# Design review: a minibinder against the ThaH carrier domain

The target is the carrier domain of the polyketide synthase ThaH from Burkholderia thailandensis. Carrier domains of this family hold the growing chain on a flexible arm attached to a conserved serine.

Target sequence: GLVGGLEGEVLALWRETLKVGDIGPTDGFFDAGGDSILAVALAARIEQRFGVTFSATTLFKYACVRDIAGYIASAE

The site centers on Ser36 and the helix that runs on from it through Ile37, Val40, Ala41 and Ala44 to Glu47 and Gln48. Asp35 sits in the loop just before. Phe54 and Ser55, in another loop, lead into a short helical stretch with Ala56, Thr57 and Phe60. The surface is largely greasy, with acidic spots at Asp35 and Glu47 and a basic one at Arg45.

The binder is a 77-residue helical minibinder.

Starting sequence: SAKERRIARVRRKLREVVREALRKGLSPFEVKQRLLDVLAPVAKENLRTGPPPEEALTEDDLRALFREGMQEWLRRQ

The two are predicted to dock like this:
Amino acid sequence: GLVGGLEGEVLALWRETLKVGDIGPTDGFFDAGGDSILAVALAARIEQRFGVTFSATTLFKYACVRDIAGYIASAE
Amino acid sequence: SAKERRIARVRRKLREVVREALRKGLSPFEVKQRLLDVLAPVAKENLRTGPPPEEALTEDDLRALFREGMQEWLRRQ
């Protein structure tokens, strides 16, 4: 559905940020090799792409693609 | 250089965060969050300019600055 398409978009931003290809929608960002600086970079990409408020703090709470997509969908 | 001046400016802001964190007795998580708030605009600027110019702060530069701030706070708390 709509959230599923959004997951694909968020996953693409993850891949740009983490430079890894084998990531599922429920993998944790920090478990997948993310760090605090990459969290800042991902947050900036999400803000730019979707126009929502999103920070590294938001990512600490919503740490996987599925959760991020849900956050973005509810913030529209 | 312009890059060196930008690094110095960011370092000063991070040191201000550390000073306030020590004075207020902030938790490690709060310190981390405030240091990252200083770095977020720099990361955002890199996205807006496309490929970074020779004077842009790289992710490794940001990691070094972040580590420096955290280590300074840990040493002094």

Two of its helices face the target. On helix 2, Phe29, Lys32, Gln33 and Leu36 lie near Ser36, Thr57 and Phe60, while Lys44 and Leu47 lie near Glu47, Ala44 and Arg45. On helix 3, Glu59, Leu62, Arg63 and Phe66 gather around Ile37, and Arg63 also forms a salt bridge with Asp35.

All structures and binding effects described here are computed, not measured. Each mutant is compared with the running best, which at first is the starting design.

## K32S

This substitution shortens a helix 2 residue. Lys32 hydrogen-bonds to the target's Ser36 and packs against its Phe60.

Taken on its own, K32S appears to disfavor binding strongly, by prediction, and the starting design stays the running best. The modelled complex no longer settles into a reliable arrangement, so no contacts can be read for Ser32. Serine is shorter and uncharged, and probably cannot replace what the lysine does here.

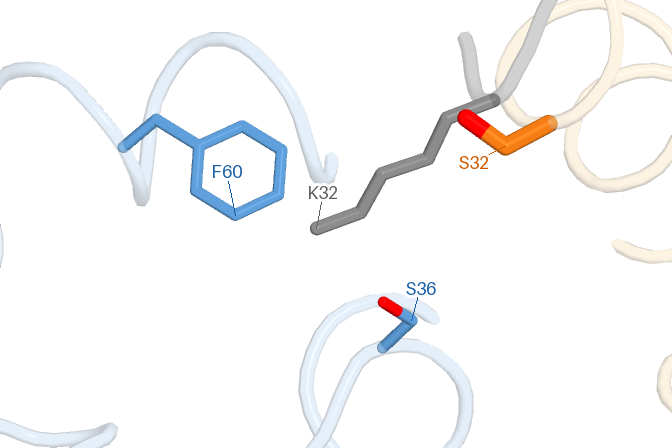
K32S in close-up, with the old side chain in gray, the new one in orange, and the target's Ser36 and Phe60 in blue. In every panel, a dashed line is a polar contact in that particular model; some don't hold up in repeat predictions, and the text doesn't count them.

## L39Q + L62F

One substitution falls on each contact helix. Leu39, on helix 2, only grazes the target's Ile37 and Val40; Leu62, on helix 3, packs on Ile37.

The predicted binding verdict for L39Q + L62F in the binder is much worsened, and the running best is unchanged. The model gives no trustworthy placement for either new side chain. Glutamine brings polarity to a greasy spot and phenylalanine brings bulk; either could be at fault, and the pair cannot separate them.

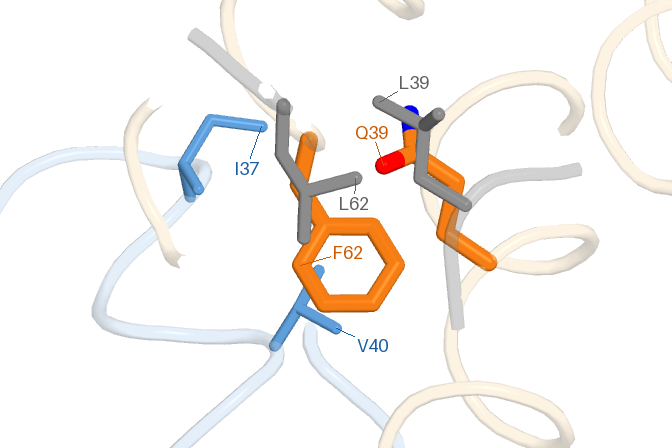
L39Q and L62F in close-up beside the target's Ile37 and Val40.

## L47I + R63E

Leu47, near the end of helix 2, packs on the target's Ala44 and Arg45. Arg63, on helix 3, pairs with Asp35 and lies against Ile37.

The L47I + R63E mutant compromises predicted affinity for the target by a wide margin, so the starting design is kept. Again the interface is not modelled with enough confidence to list contacts. Glutamate would place a negative charge near Asp35, a likely source of repulsion, but the share due to L47I is unknown.

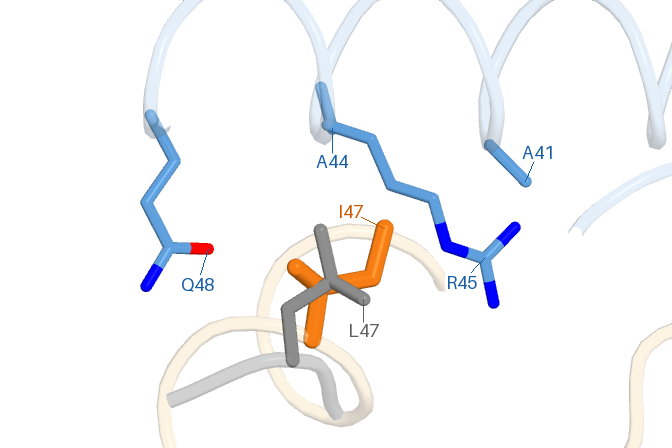
L47I in close-up, with the target's Ala41, Ala44, Arg45 and Gln48.

## A43V

Ala43 is on the target-facing side of helix 2, where its small side chain makes only slight contact with Val40.

For A43V vs. the running best, predicted binding gives the advantage to the variant, which becomes the new running best. Val43 now packs on the target's Val40 and Ala41. Elsewhere, the binder's Phe29 gains contact with Thr57, while Gln33 loses its hydrogen bond to that residue. The likely benefit is extra greasy surface against a greasy patch.

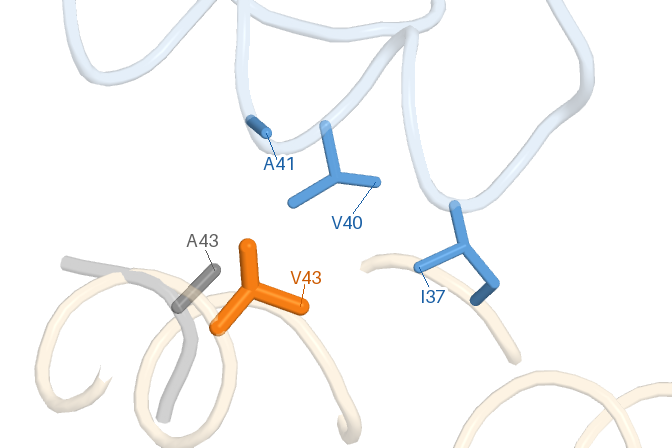
A43V in close-up, with the target's Ile37, Val40 and Ala41.

## Q33M + A40Q

Both substitutions are on helix 2 and are made on top of A43V. Gln33 packs on the target's Thr57, and Ala40 lightly touches Val40.

The bottom line on Q33M + A40Q is improved predicted binding, and both are carried forward. Met33 reaches Ala56, Thr57 and Phe60. Gln40 packs on Val40, Ala43 and Ala44, and its side chain hydrogen-bonds to Glu47 and to the backbone of Phe54. Leu36 gains Ala56 but leaves Phe60, Val43 gains Ala44, and Phe29 and Lys32 each give up some packing. A plausible reading is that longer side chains cover more of the target, though the gain cannot be divided between the two.

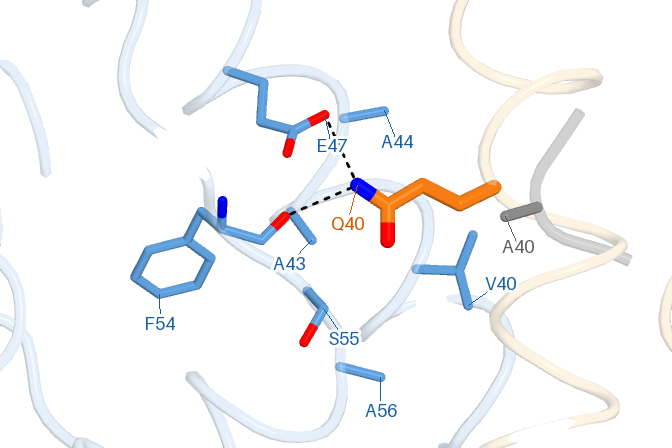
A40Q in close-up, with the target's Val40, Ala43, Ala44, Glu47, Phe54, Ser55 and Ala56.

## M33N + L47N

Two greasy helix 2 residues become asparagine. Met33 packs on the target's Ala56, Thr57 and Phe60; Leu47 packs on Ala44, Arg45 and Gln48.

With M33N + L47N applied, binding to the target is presumably reduced, and the running best stands. Asn33 keeps only Thr57, adding a hydrogen bond, and Asn47 keeps only Gln48, also with a hydrogen bond. Lys32 regains Phe60, and the backbone of Lys44 bonds to Gln48. The new polar contacts probably do not repay the lost greasy packing, whichever position matters more.

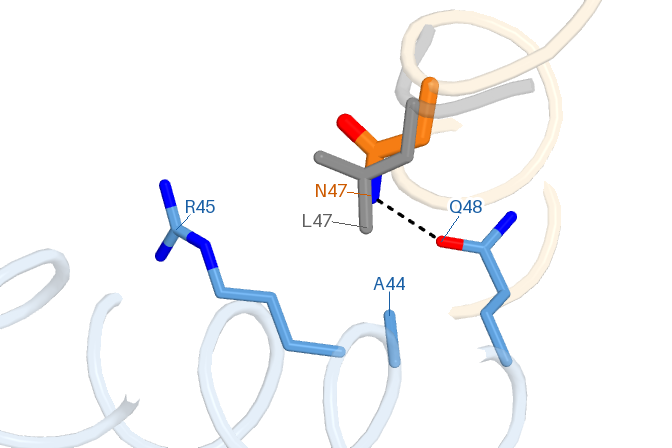
L47N in close-up, with the target's Ala44, Arg45 and Gln48.

## Q40G + E59L

Gln40 packs on Val40, Ala43 and Ala44 and hydrogen-bonds to Glu47 and the Phe54 backbone. Glu59, on helix 3, packs on Ile37.

Taken together, Q40G + E59L appears to disfavor binding in the prediction, and neither is kept. Gly40 merely grazes Val40, whereas Leu59 still packs on Ile37. Met33 also loses Ala56, while Lys44 gains packing on Glu47. Glycine has no side chain to make the lost contacts, which makes it the likelier culprit, though the pair does not prove it.

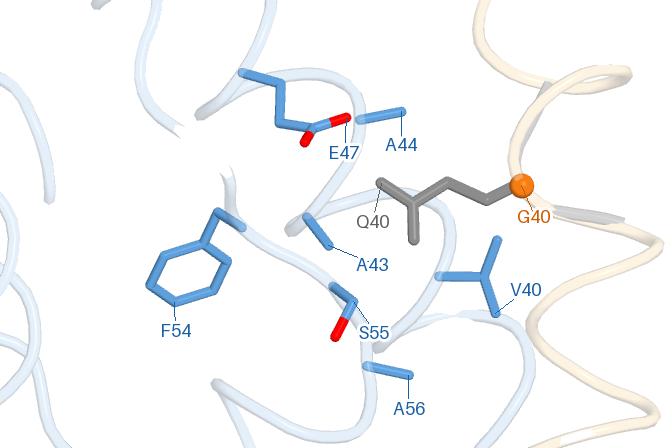
Q40G in close-up, with the target's Val40, Ala43, Ala44, Glu47, Phe54, Ser55 and Ala56.

## G50P

Gly50 is in the loop after helix 2 and has no lasting contact with the target.

The predicted binding verdict for G50P in the binder is steady, and the running best is retained. Pro50 does not contact the target either. Lys44 gains packing on Glu47 and Val43 loses Ala41, both small shifts. A position this far from the interface probably has little direct say in binding.

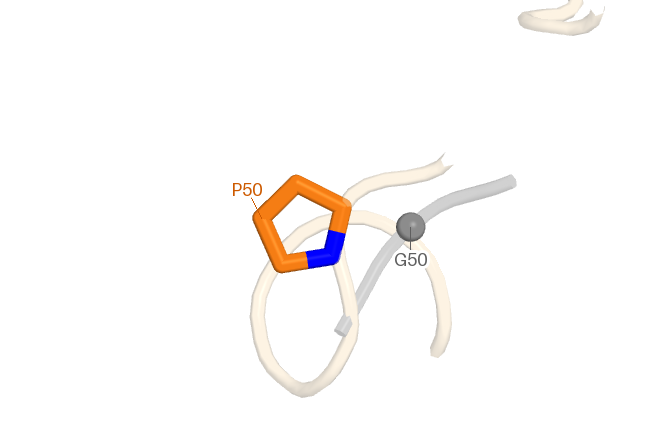
G50P in close-up, with no target residue near enough to be drawn.

## L62R

Leu62 packs on the target's Ile37 from helix 3. This substitution swaps it for a long, charged side chain.

The L62R mutation spares predicted affinity for the target, but offers no reason to replace the running best. Arg62 only brushes Ile37, Val43 loses Val40 and Ala41, and Phe66 loses Ser36. Those losses would suggest a weaker complex, so the contacts do not explain the even result.

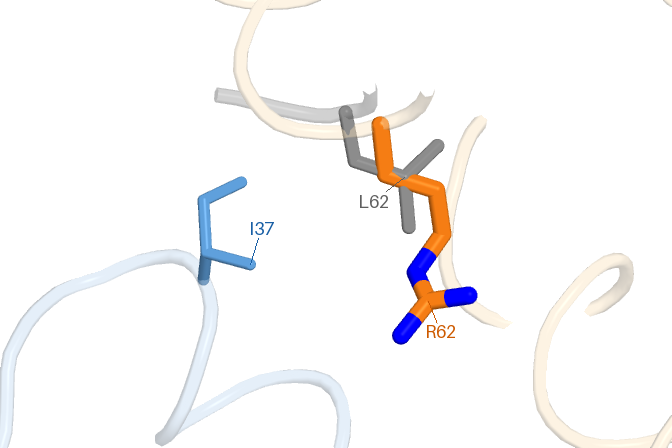
L62R in close-up beside the target's Ile37.

## L36M + F66W

Leu36, on helix 2, packs on the target's Ser36, Val40 and Ala56. Phe66, on helix 3, packs on Ser36 and Ile37.

For L36M + F66W vs. the running best, predicted binding gives the advantage to the running best. Yet Met36 and Trp66 touch the same target residues as their predecessors. The contact pattern does not explain the loss; a poorer fit of the changed shapes is possible, at either position.

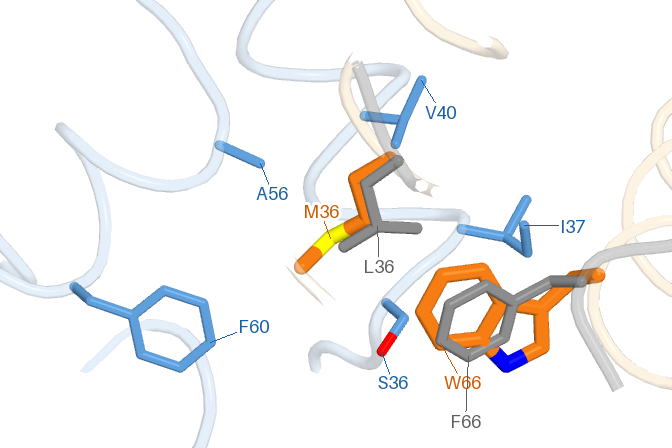
L36M and F66W in close-up, with the target's Ser36, Ile37, Val40, Ala56 and Phe60.

## L47R + L62A

Leu47 packs on Ala44, Arg45 and Gln48, while Leu62 packs on Ile37.

The bottom line on L47R + L62A is much poorer predicted binding, and the running best holds. Arg47 just touches Gln48, while Ala62 still packs on Ile37. Met33 loses Ala56, and Gln40 loses Ala43 and Ala44. Arg47 probably suffers from sitting near the target's own Arg45, but the effect of L62A is not isolated.

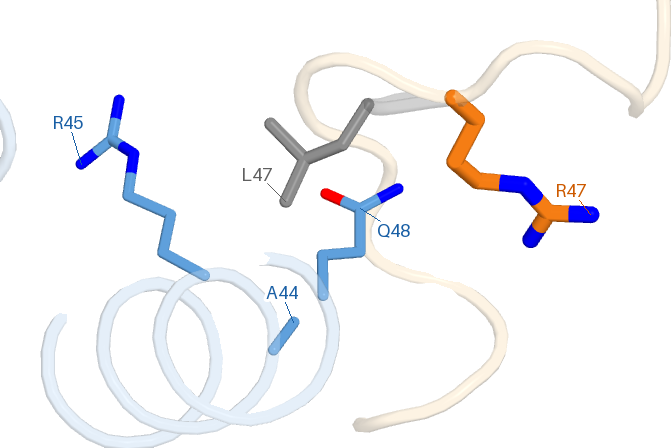
L47R in close-up, with the target's Ala44, Arg45 and Gln48.

## R63E

Arg63 forms a salt bridge with Asp35 and packs on Ile37. Here its charge is reversed without any other change.

With R63E applied, binding to the target is presumably reduced, so arginine stays. Glu63 still packs on Ile37, but the salt bridge is gone. Two negative charges near each other likely repel.

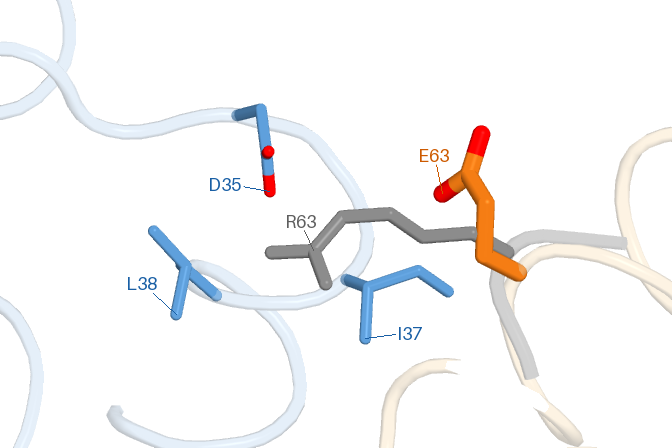
R63E in close-up, with the target's Asp35, Ile37 and Leu38.

## R63M

The same arginine, with the same two contacts, now becomes a long, uncharged residue.

Taken on its own, R63M appears to disfavor binding, again by prediction, and is not adopted. Met63 keeps the packing on Ile37 but cannot form the salt bridge. This suggests that greasy contact alone does not make up for the missing positive charge.

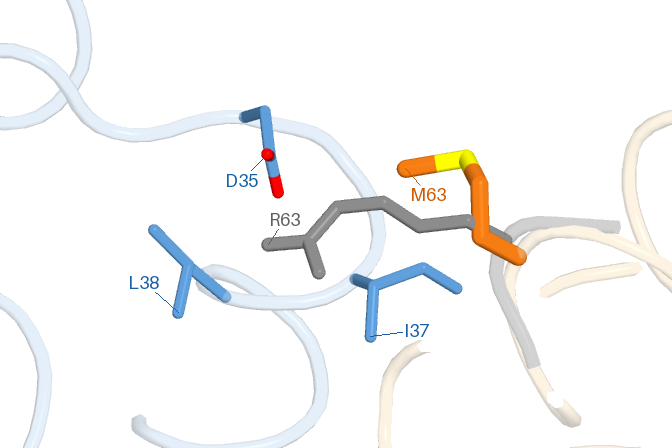
R63M in close-up, with the target's Asp35, Ile37 and Leu38.

## L39R + R48G

Both positions are on helix 2 and touch the target only lightly: Leu39 at Ile37 and Val40, Arg48 at Gln48.

The predicted binding verdict for L39R + R48G in the binder is much worsened, and the running best remains. No dependable interface emerges from the model. A charge at position 39 may be poorly tolerated in greasy surroundings, while glycine may loosen the helix; the two effects cannot be told apart.

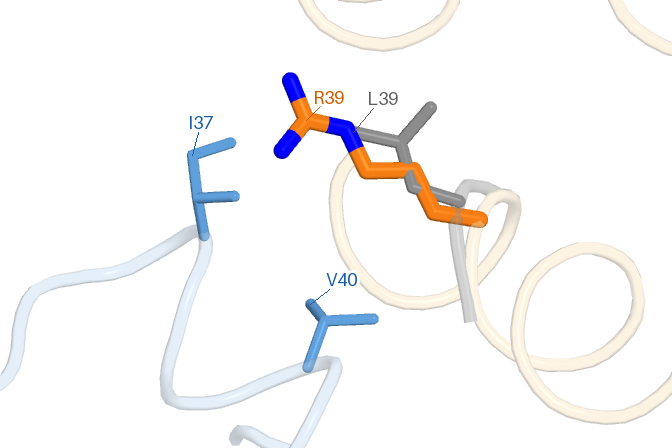
L39R in close-up, with the target's Ile37 and Val40.

## K32A + L36E

Lys32 now only skims Ser36 and Phe60, while Leu36 packs on Ser36, Val40 and Ala56.

The K32A + L36E mutant compromises predicted affinity for the target severely, and both original residues are kept. The modelled partners lack a well-defined arrangement, leaving no new contacts to interpret. A negative charge at position 36 likely suits this greasy surface badly, though the loss of Lys32 may contribute.

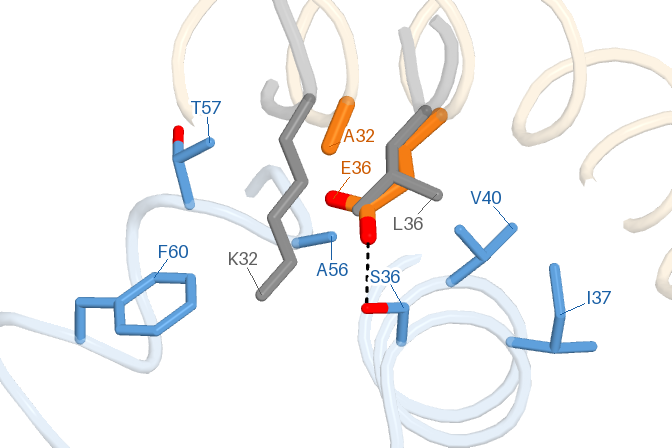
K32A and L36E in close-up, with the target's Ser36, Ile37, Val40, Ala56, Thr57 and Phe60.

## R63N

Arg63, still paired with Asp35 and packed on Ile37, is changed to a shorter, neutral, polar residue.

For R63N vs. the running best, predicted binding gives the advantage to the running best. Asn63 retains Ile37 but not the salt bridge, and Glu59 loses its own packing on Ile37. Polarity without the positive charge seems insufficient beside Asp35.

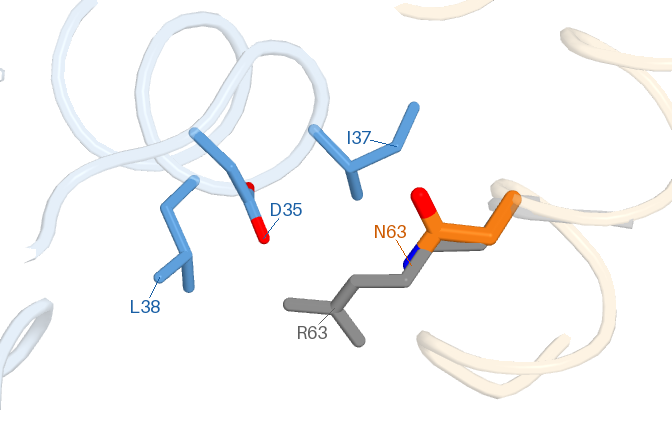
R63N in close-up, with the target's Asp35, Ile37 and Leu38.

## K32D + M33F

These neighbors are on helix 2. Lys32 lightly touches Ser36 and Phe60; Met33 packs on Ala56, Thr57 and Phe60.

The bottom line on K32D + M33F is poorer predicted binding, and neither is carried forward. Asp32 has no stable contact with the target, while Phe33 touches the same three residues as methionine did. Phe29 loses Phe60 and Leu36 loses Ala56. Reversing the charge at position 32 may hurt, but the bulkier ring at 33 could equally be involved.

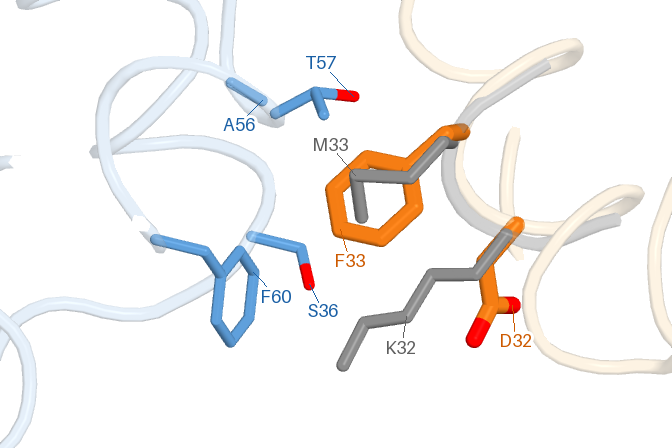
K32D and M33F in close-up, with the target's Ser36, Ala56, Thr57 and Phe60.

## The final design

The overall best is the starting design with Q33M + A40Q + A43V, predicted to bind far better than the start, through a confidently modelled interface.

Final sequence: SAKERRIARVRRKLREVVREALRKGLSPFEVKMRLLDVLQPVVKENLRTGPPPEEALTEDDLRALFREGMQEWLRRQ

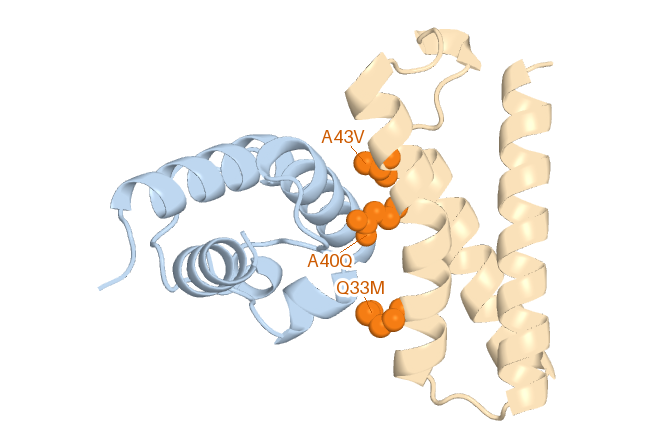
The whole final complex, with the target in pale blue, the binder in pale orange, and the side chains that differ from the start as orange spheres.

## What this target wants from a binder

The predictions favor a greasy helix 2 along the target's Val40 to Ala44 stretch and over Ala56, Thr57 and Phe60. Valine at 43 is the clearest gain, since it was tested alone. Methionine at 33 and glutamine at 40 improve the design together; glutamine adds hydrogen bonds to Glu47 and the Phe54 backbone, and glycine there is a doubtful choice.

Leucine is the safest choice at 36, 39 and 47. Every replacement tried there accompanies a predicted loss, but always alongside another substitution. Lysine is favored at 32: serine alone is strongly unfavorable, and alanine and aspartate appear only in losing pairs.

On helix 3, position 63 calls for arginine. Glutamate, methionine and asparagine each weaken predicted binding on their own, and all lose the salt bridge to Asp35 while keeping Ile37. Phenylalanine at 66 is worth keeping, though tryptophan was tested only in a pair. Position 62 tolerates arginine, so its packing on Ile37 seems less critical, and position 50 accepts proline.

Above all, the predictions advise against giving up the positive charge facing Asp35, or putting polar or charged groups against the greasy center without a clear partner. Matching contacts are no guarantee either, as L36M + F66W shows.